# Swapping residues on a minibinder for a DUF7674 family protein

The target is a DUF7674 family protein from *Gemmata* sp. JC673, and the sequence shown may be only one domain of it.

Target sequence: MITKCDMMGVLLDACPSFRPTWEAWLAEWAEPADDRPLYLALAEFARHLIGMLERGEAADFPAIFGAVERLQAEGEHYVREAAIVGLLEDLQNLNLHAGGTEPEQFRPFLGPESAAAWDELYVLWHNVGVLKAAGLLEPTPGPTPVVDPTTIQDPELRRVVQHVYRRG

Starting binder, a 78-residue minibinder: MRKVIYVQEEPRPFSRVNAIGVQISYDDDEDKVYVKVKAHHRGLEKEKEFEVDRSELDEVVDKVEEAIEELAEELANQ

The two are predicted to dock like this:
Amino acid sequence: MITKCDMMGVLLDACPSFRPTWEAWLAEWAEPADDRPLYLALAEFARHLIGMLERGEAADFPAIFGAVERLQAEGEHYVREAAIVGLLEDLQNLNLHAGGTEPEQFRPFLGPESAAAWDELYVLWHNVGVLKAAGLLEPTPGPTPVVDPTTIQDPELRRVVQHVYRRG
Amino acid sequence: MRKVIYVQEEPRPFSRVNAIGVQISYDDDEDKVYVKVKAHHRGLEKEKEFEVDRSELDEVVDKVEEAIEELAEELANQ
Repeated sequence: MITKCDMMGVLLDACPSFRPTWEAWLAEWAEPADDRPLYLALAEFARHLIGMLERGEAADFPAIFGAVERLQAEGEHYVREAAIVGLLEDLQNLNLHAGGTEPEQFRPFLGPESAAAWDELYVLWHNVGVLKAAGLLEPTPGPTPVVDPTTIQDPELRRVVQHVYRRG
Repeated sequence: MRKVIYVQEEPRPFSRVNAIGVQISYDDDEDKVYVKVKAHHRGLEKEKEFEVDRSELDEVVDKVEEAIEELAEELANQ
């Protein structure tokens, strides 16, 4: 079982060139949390992969998308969902492909689970767009991390943290 | 010394702002709270940061919501 705390290590082993960007991101988000916003880190990774594609640096893509396939096959719920909604979805965004790449250039490297999810994402975004244009869809909230505010000794700061958490 | 005291992730699949990270830091020398709000839509990312004194702590939730809304508008200007 690949857990949230293992997920980025699996991707880094497959894509060593991402390590400097990951280390900078981790320095920004490291302490004190056990619960990092890895969807934001996956956005960095998606942009990194598109940059590699722009430069023709595709030699590692079989290993990288093999790792993405493992995240779906062996991952806990957060890891499986993040691989699809946090990474594959980002790679499909045409706004990230300004350098002349296309999302479909990634598709030959996808394993079977990833390819199915890739196709389903296009269907889901089409349906969401139609329903939103008609005024019929409210966004579905994703999981919200739980934080234990009792570790915050200052009662005013603890209250603020609790209110920020609950707003979502 | 400024230290991060709280981090939050809010995945919002299939939304115009489909992941939000909130980071709250406290500086005990200045007695100030610093808040960073980072939002993305399918890999596009924008952020805002603000600070409040202790007398303004009641405003933090509203300022976070305002930042999210402003970031959503910036990300939607595609």

Every structure and every outcome below came from a structure prediction model; nothing was measured in an assay.

The target's site is mixed in character. Its helices offer acidic residues (Glu28, Glu44, Glu89, Asp90) and greasy or aromatic ones (Tyr39, Leu40, Leu96, Trp125). A proline-rich loop runs from about Pro139 to Val147, and a later helix presents Val160, Val164 and, near the end of the chain, Arg167.

The binder met this surface with four strands, the loops between them and one long helix. Its strand 1 ran beside the target's Trp29, Pro37 and proline-rich loop, lysines on strand 3 faced Glu28, and the helix lay against Val160 and Val164.

Each candidate below was made from the best design so far, and replaced it only if predicted to bind better.

## S15G

Ser15 sat in the binder's loop between strands 1 and 2, where it only grazed the target's Trp125. The S15G swap removed its small polar side chain.

For the S15G candidate, the interface with the target was predicted to bind about as well as before, so the starting design stayed in place. Gly15 made light contact with Trp125 and Lys132. Elsewhere, the binder's Arg42 lost a hydrogen bond to the backbone of Glu89. A residue with so little contact probably had little to lose.

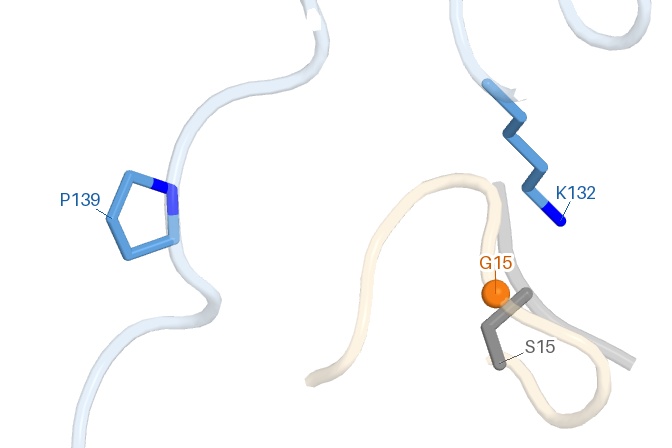
The S15G swap is shown near the target's Lys132 and Pro139, with the old side chain in gray, the new one in orange and the target's residues in blue. Only one of the repeated predictions is pictured each time, with dashes for its possible hydrogen bonds; the discussion ignores those that don't recur across predictions.

## Q23V

Gln23, on strand 2, did two jobs: its side chain hydrogen-bonded to the backbone of the target's Glu28, and it lay against Trp29. Q23V kept a mid-sized side chain but made it purely hydrophobic.

Binding after Q23V was predicted to be far weaker, and the swap was dropped. The model gave no dependable placement for this candidate, so there were no new contacts to read. The likely reason is that valine's side chain cannot form the hydrogen bond that glutamine made.

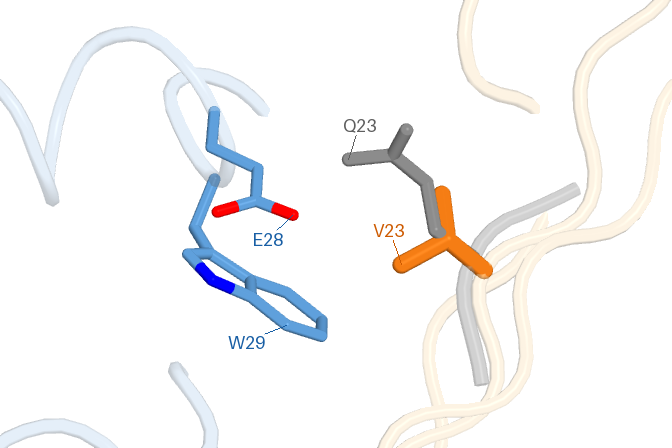
The Q23V swap is shown beside the target's Glu28 and Trp29.

## K38N, R42L and E47Q

Three swaps came together here. Lys38, on strand 3, formed a salt bridge with the target's Glu28 and packed on Trp29 and Leu40. Arg42, in the next loop, paired with Glu89 and lay against Asn93 and Trp125. Glu47, on strand 4, sat near Glu28, a residue of like charge.

Against the best design so far, the trio was predicted to leave a poorer binder, and it was not kept. With the predicted arrangement unreliable, the new contacts could not be described. Two swaps removed positive charge facing acidic residues, which may have hurt, but this candidate cannot separate the three.

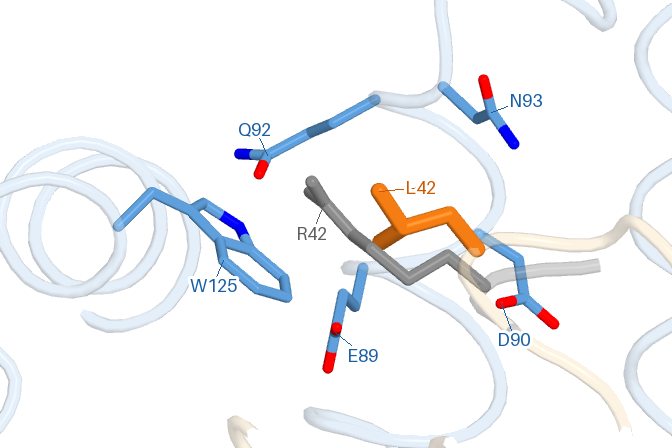
The R42L swap is shown among the target's Glu89, Asp90, Gln92, Asn93 and Trp125.

## Q78Y

Gln78 is the binder's last residue, and it had no steady contact with the target. Q78Y put a large aromatic ring there.

With Q78Y in place, predicted binding stayed about level, and the best design so far was unchanged. Tyr78 did no more than brush the target's Asn95. A ring can add binding only where it finds a surface to cover, and here it seems to have found little.

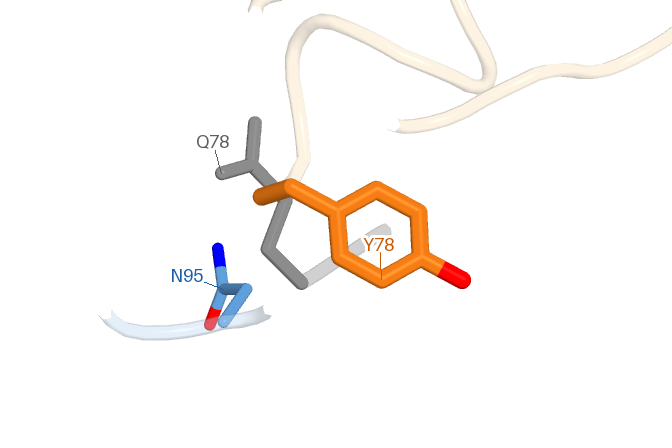
The Q78Y swap is shown near the target's Asn95.

## E65V

Glu65, on the binder's helix, packed on the target's Arg167 and formed a salt bridge with it. E65V replaced the charge with a smaller hydrophobic side chain.

For the E65V candidate, the interface was predicted to bind much as it had, so nothing was carried forward. Val65 had no steady contact with the target. Two interactions elsewhere also disappeared: Asn18's hydrogen bond and Arg42's salt bridge, both with Glu89. The salt bridge to Arg167, near the end of the target chain, apparently contributed little.

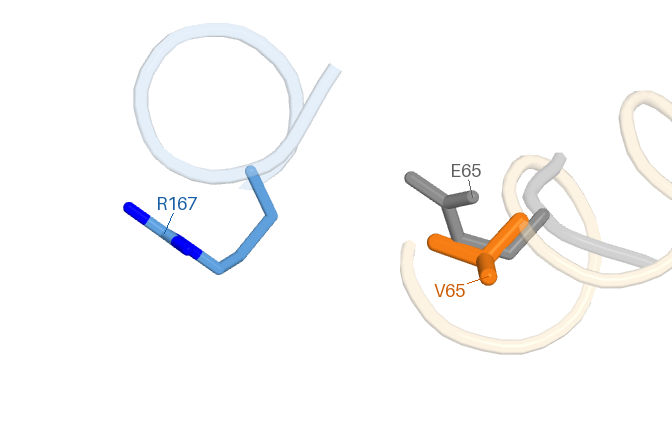
The E65V swap is shown beside the target's Arg167.

## Y6S, E9K and S15T

Tyr6 and Glu9 are both on strand 1. Tyr6 packed on the target's Val147 and Val161. Glu9 packed on Pro37 and Tyr39, and its side chain hydrogen-bonded to the backbone of Leu38 and Tyr39 and to Tyr78. Ser15 was the loop residue that grazed Trp125. The swaps made these serine, lysine and threonine.

Binding after this triple swap was predicted to be weaker, and the candidate was set aside. Its position on the target was too uncertain to interpret. Reversing the charge at residue 9 may have disturbed that hydrogen-bonding network, though the other two swaps could share the blame.

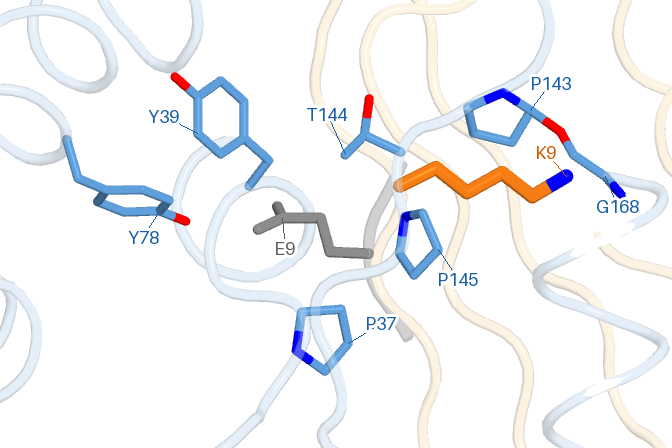
The E9K swap is shown with the target's Pro37, Tyr39, Tyr78, Pro143, Thr144, Pro145 and Gly168.

## V7L

Val7, on strand 1, packed on the target's Trp29 and Pro37. V7L lengthened the side chain while keeping it hydrophobic.

Against the best design so far, V7L was predicted to leave the binder about as good as it was, and the earlier design was retained. Leu7 kept Pro37 but lost Trp29, and the whole binder shifted. Val33 gained packing on Val160, while Arg42 and Arg54 lost salt bridges. Gains and losses may have roughly cancelled.

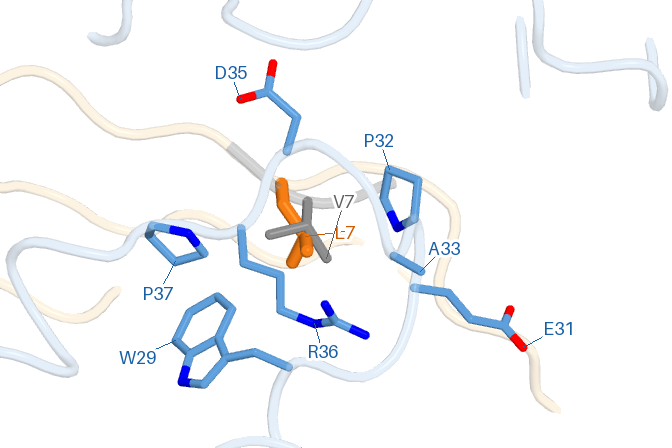
The V7L swap is shown around the target's Trp29, Glu31, Pro32, Ala33, Asp35, Arg36 and Pro37.

## K38N, H40N and I68K

Lys38 returned, still bridged to the target's Glu28 and packed on Trp29 and Leu40. Two residues along strand 3, His40 packed on Leu40 and Ala43. Ile68, on the helix, only skimmed Arg167. The swaps were to asparagine, asparagine and lysine.

With these three in place, predicted binding held roughly level, so none was adopted. Asn38 lost the salt bridge but still packed on Trp29 and Leu40. Asn40 touched its surroundings lightly, as did Lys68. K38N had also been part of a weaker trio, so this result suggests that it need not be damaging, at least in this company.

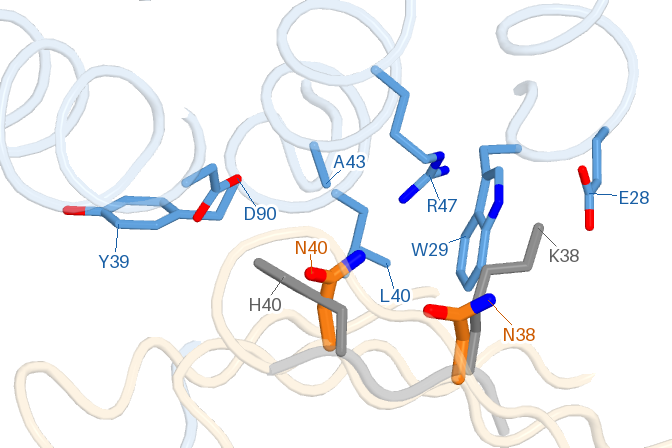
The K38N and H40N swaps are shown near the target's Glu28, Trp29, Tyr39, Leu40, Ala43, Arg47 and Asp90.

## G21R, Q23T and K36Q

Gly21, on strand 2, lightly touched the target's Trp29, Pro37 and Leu40. Gln23 held its hydrogen bond to Glu28's backbone and its place against Trp29. Lys36, on strand 3, formed a salt bridge with Glu28. The swaps brought in a bulky arginine, a shorter threonine and an uncharged glutamine.

For this triple candidate, the interface was predicted to bind far worse, and it was discarded. No trustworthy set of new contacts emerged. Q23V alone had been just as costly, so losing Gln23 may explain part of the drop, but G21R and K36Q were not tested separately.

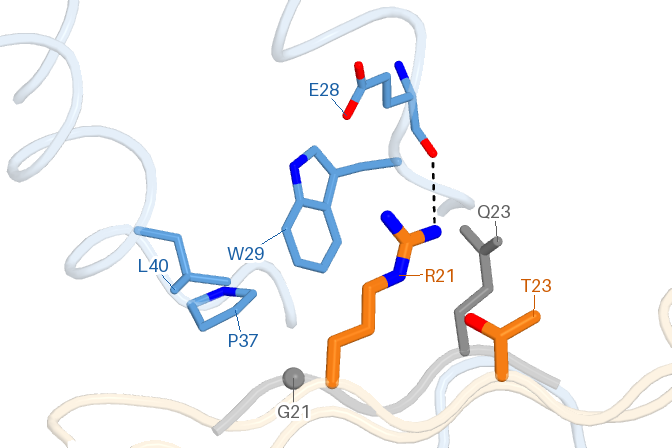
The G21R and Q23T swaps are shown near the target's Glu28, Trp29, Pro37 and Leu40.

## E9N

This swap changed Glu9 alone. In the best design so far, still the starting one, Glu9 packed on the target's Pro37 and Tyr39, and hydrogen-bonded to the backbone of Leu38 and Tyr39 and to Tyr78.

Binding after E9N was predicted to be weaker, so glutamate stayed. The model could not place the candidate firmly enough to show what replaced those contacts. Asparagine is shorter and uncharged, and may not have reached the same partners.

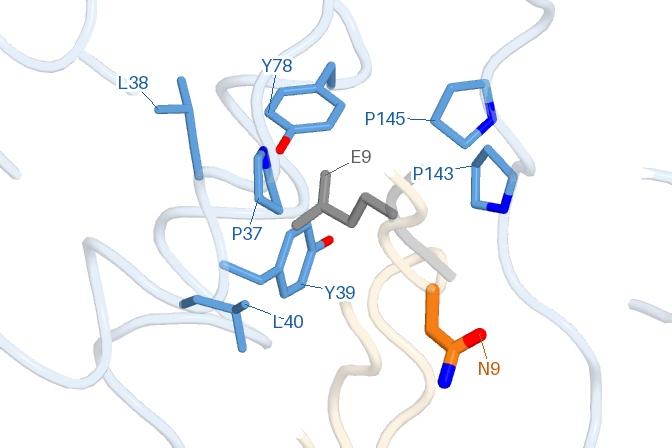
The E9N variant is laid onto the earlier design's pose, near the target's Pro37, Leu38, Tyr39, Leu40, Tyr78, Pro143 and Pro145.

## Y6W, E9Y and L44S

Tyr6 packed on the target's Val147 and Val161, and Glu9 made the contacts just described. Leu44, at the start of strand 4, packed on Asn95 and Leu96. The swaps were to tryptophan, tyrosine and serine.

Against the best design so far, the trio was predicted to leave a binder of about equal quality, and the starting design continued. The binder shifted on the target. Trp6 packed on Pro145, Tyr9 made only slight contact with Thr144, and Ser44 hydrogen-bonded to Asn93. New packing by Tyr26 on Glu156 and Val33 on Val160 may have offset what was lost.

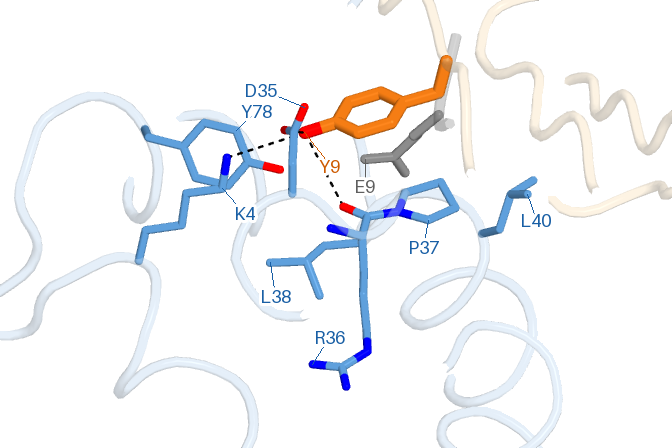
The E9Y swap is shown with the target's Lys4, Asp35, Arg36, Pro37, Leu38, Leu40 and Tyr78.

## H40S

His40, on strand 3, packed on the target's Leu40 and Ala43. H40S swapped its ring for a small polar side chain.

With H40S in place, predicted binding rose, and this candidate became the best design so far. Ser40 touched Leu40 and Ala43 only lightly, and Glu65 lost its salt bridge with Arg167. Fewer contacts do not explain a gain. One possibility is that the smaller side chain fits this spot more easily.

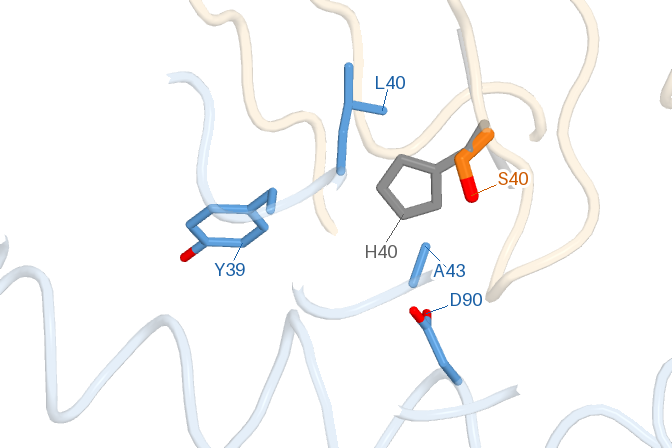
The H40S swap is shown near the target's Tyr39, Leu40, Ala43 and Asp90.

## V61P

Val61, on the binder's helix, packed on the target's His163 and Val164. V61P, made on top of H40S, put a proline there.

For the V61P candidate, the interface was predicted to bind better, and the swap was carried forward with H40S. Pro61 packed on the same two residues. Around Arg167, Glu65 regained its salt bridge while Glu10 lost one and Val64 lost its packing. These contacts do not account for the gain; they show only that proline preserved the hydrophobic patch.

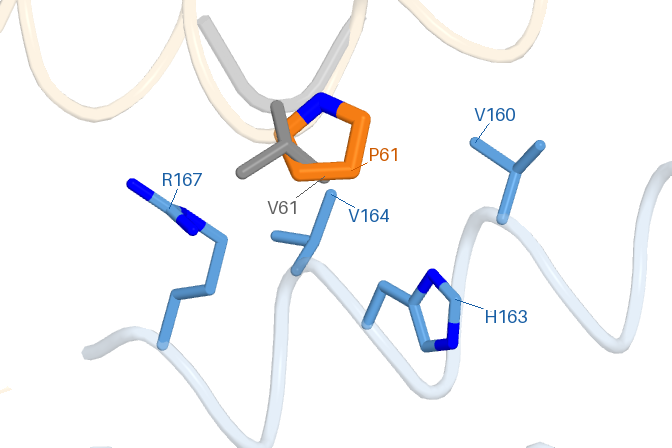
The V61P swap is shown beside the target's Val160, His163, Val164 and Arg167.

## G43M

Gly43 lies in the turn between strands 3 and 4, where its backbone hydrogen-bonded to the target's Arg47 and Asp90. G43M added a long side chain to a residue that had none.

Binding after G43M was predicted to be far weaker, and glycine was kept. The candidate had no settled placement on the target. The added bulk probably did not fit where the backbone itself comes so close.

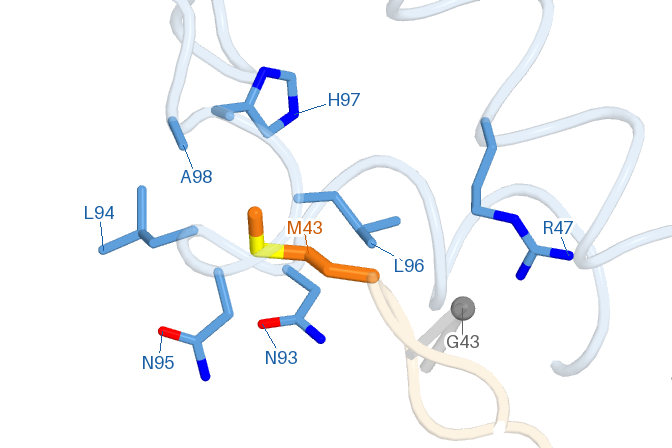
The G43M variant is laid onto the earlier design's pose, near the target's Arg47, Asn93, Leu94, Asn95, Leu96, His97 and Ala98.

## D31G

Asp31, at the start of strand 3, had no steady contact with the target. D31G removed its charged side chain.

Against the best design so far, D31G was predicted to leave the binder essentially unchanged, so the H40S and V61P design remained the one to improve. Gly31 was also free of steady contact. Leu57 gained packing on Val160, and Glu9 lost a backbone hydrogen bond with Thr144. A side chain away from the interface would be expected to matter little.

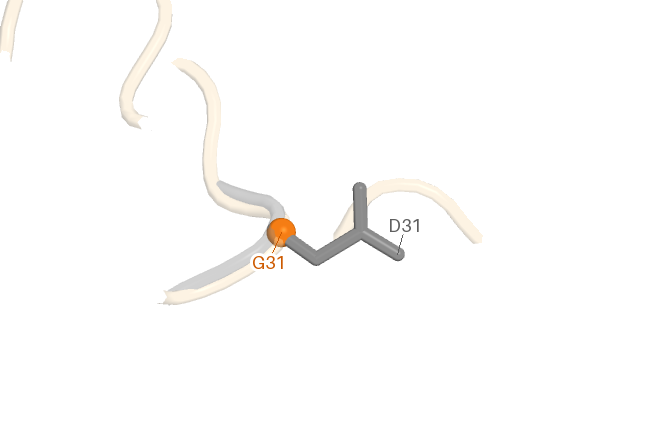
The D31G swap is shown at a position with no target residue close enough to be drawn.

## V4L

Val4, near the start of strand 1, packed on the target's Glu31. V4L offered a slightly larger hydrophobic side chain.

With V4L in place, predicted binding fell, and valine stayed. Yet Leu4 packed on both Glu31 and Pro32, and Leu57 gained packing on Val160. Asn18 did lose a hydrogen bond to the backbone of Val85, but the contacts as a whole do not clearly explain the decline.

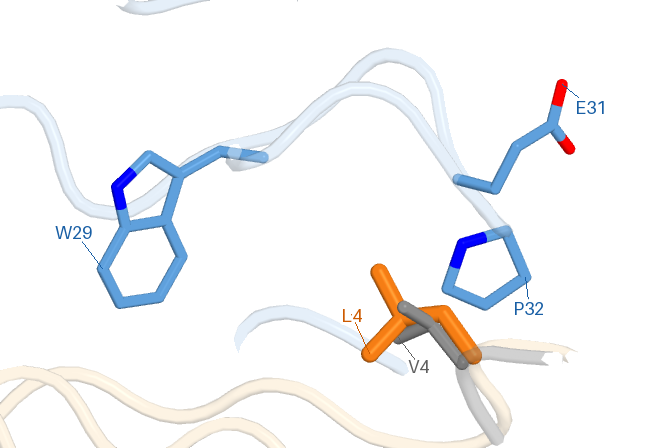
The V4L swap is shown near the target's Trp29, Glu31 and Pro32.

## Y6A, N18R and S25V

In the best design so far, Tyr6 packed on the target's Pro145, Val147, Pro149 and Val161. Asn18, on strand 2, hydrogen-bonded to the backbone of Val85 and to Asp90. Ser25, further along that strand, had no steady contact. The swaps were to alanine, arginine and valine.

For this triple candidate, the interface was predicted to bind better, and all three swaps were kept. The binder shifted: Ala6 packed on Pro143, Arg18 formed a salt bridge with Glu89, and Val25 still made no steady contact. Pro11, Pro13 and Phe14 gained packing on Glu81, Leu124 and Leu131. Arginine's positive charge suits acidic Glu89, but the gain belongs to the three swaps together.

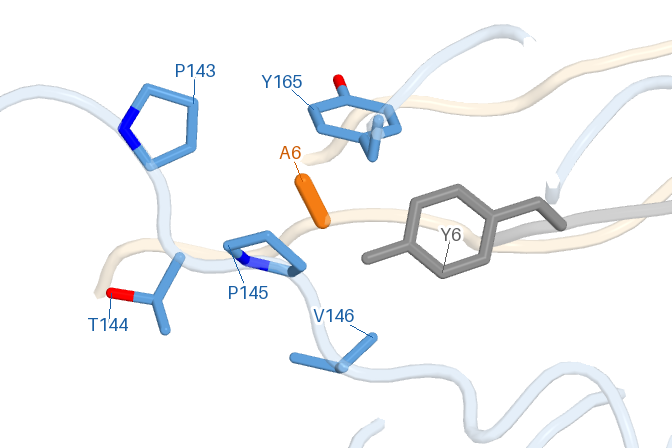
The Y6A swap is shown with the old binder laid onto the new pose, near the target's Pro143, Thr144, Pro145, Val146 and Tyr165.

## The final design

The last candidate was the best overall, combining Y6A, N18R, S25V, H40S and V61P. It was predicted to bind far better than the starting design, and the model placed it confidently.

Final binder sequence: MRKVIAVQEEPRPFSRVRAIGVQIVYDDDEDKVYVKVKASHRGLEKEKEFEVDRSELDEVPDKVEEAIEELAEELANQ

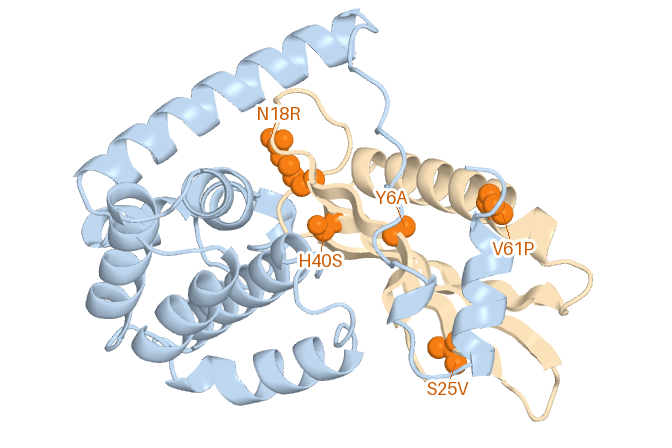
The whole final complex is shown with the target in pale blue, the binder in pale orange and the side chains that differ from the start as orange spheres.

## What this target wants from a binder

The predictions favor a polar side chain that can reach Glu28's backbone while lying against Trp29. Gln23 does this. Valine there was far worse alone, and threonine was part of a far worse trio.

They also favor glutamate at position 9, beside Pro37, Tyr39 and Tyr78. Asparagine was worse alone and lysine worse in company. Tyrosine held level, but only alongside two other swaps and a shifted pose.

Near the acidic residues, positive charge looks sensible: Lys36 and Lys38 face Glu28, and Arg18 faces Glu89. The evidence is softer here, since none of these was tested alone and K38N was tolerated in one combination.

Glycine at 43 deserves protection, because its backbone meets Arg47 and Asp90 and methionine was far worse. Small suits position 40, where serine beat histidine. At position 6, alanine came with a gain, tryptophan with no change and serine with a loss, always in company, so no simple size rule holds.

Hydrophobic contact with Val164 is worth keeping, and proline at 61 served better than valine. On strand 1, valine was preferred to leucine at position 4, while position 7 accepted either.

The predictions give little reason to spend effort on the salt bridge to Arg167, or on positions 31 and 78, where swaps changed almost nothing. Above all, they advise against giving up Gln23's hydrogen bond or crowding the turn at Gly43.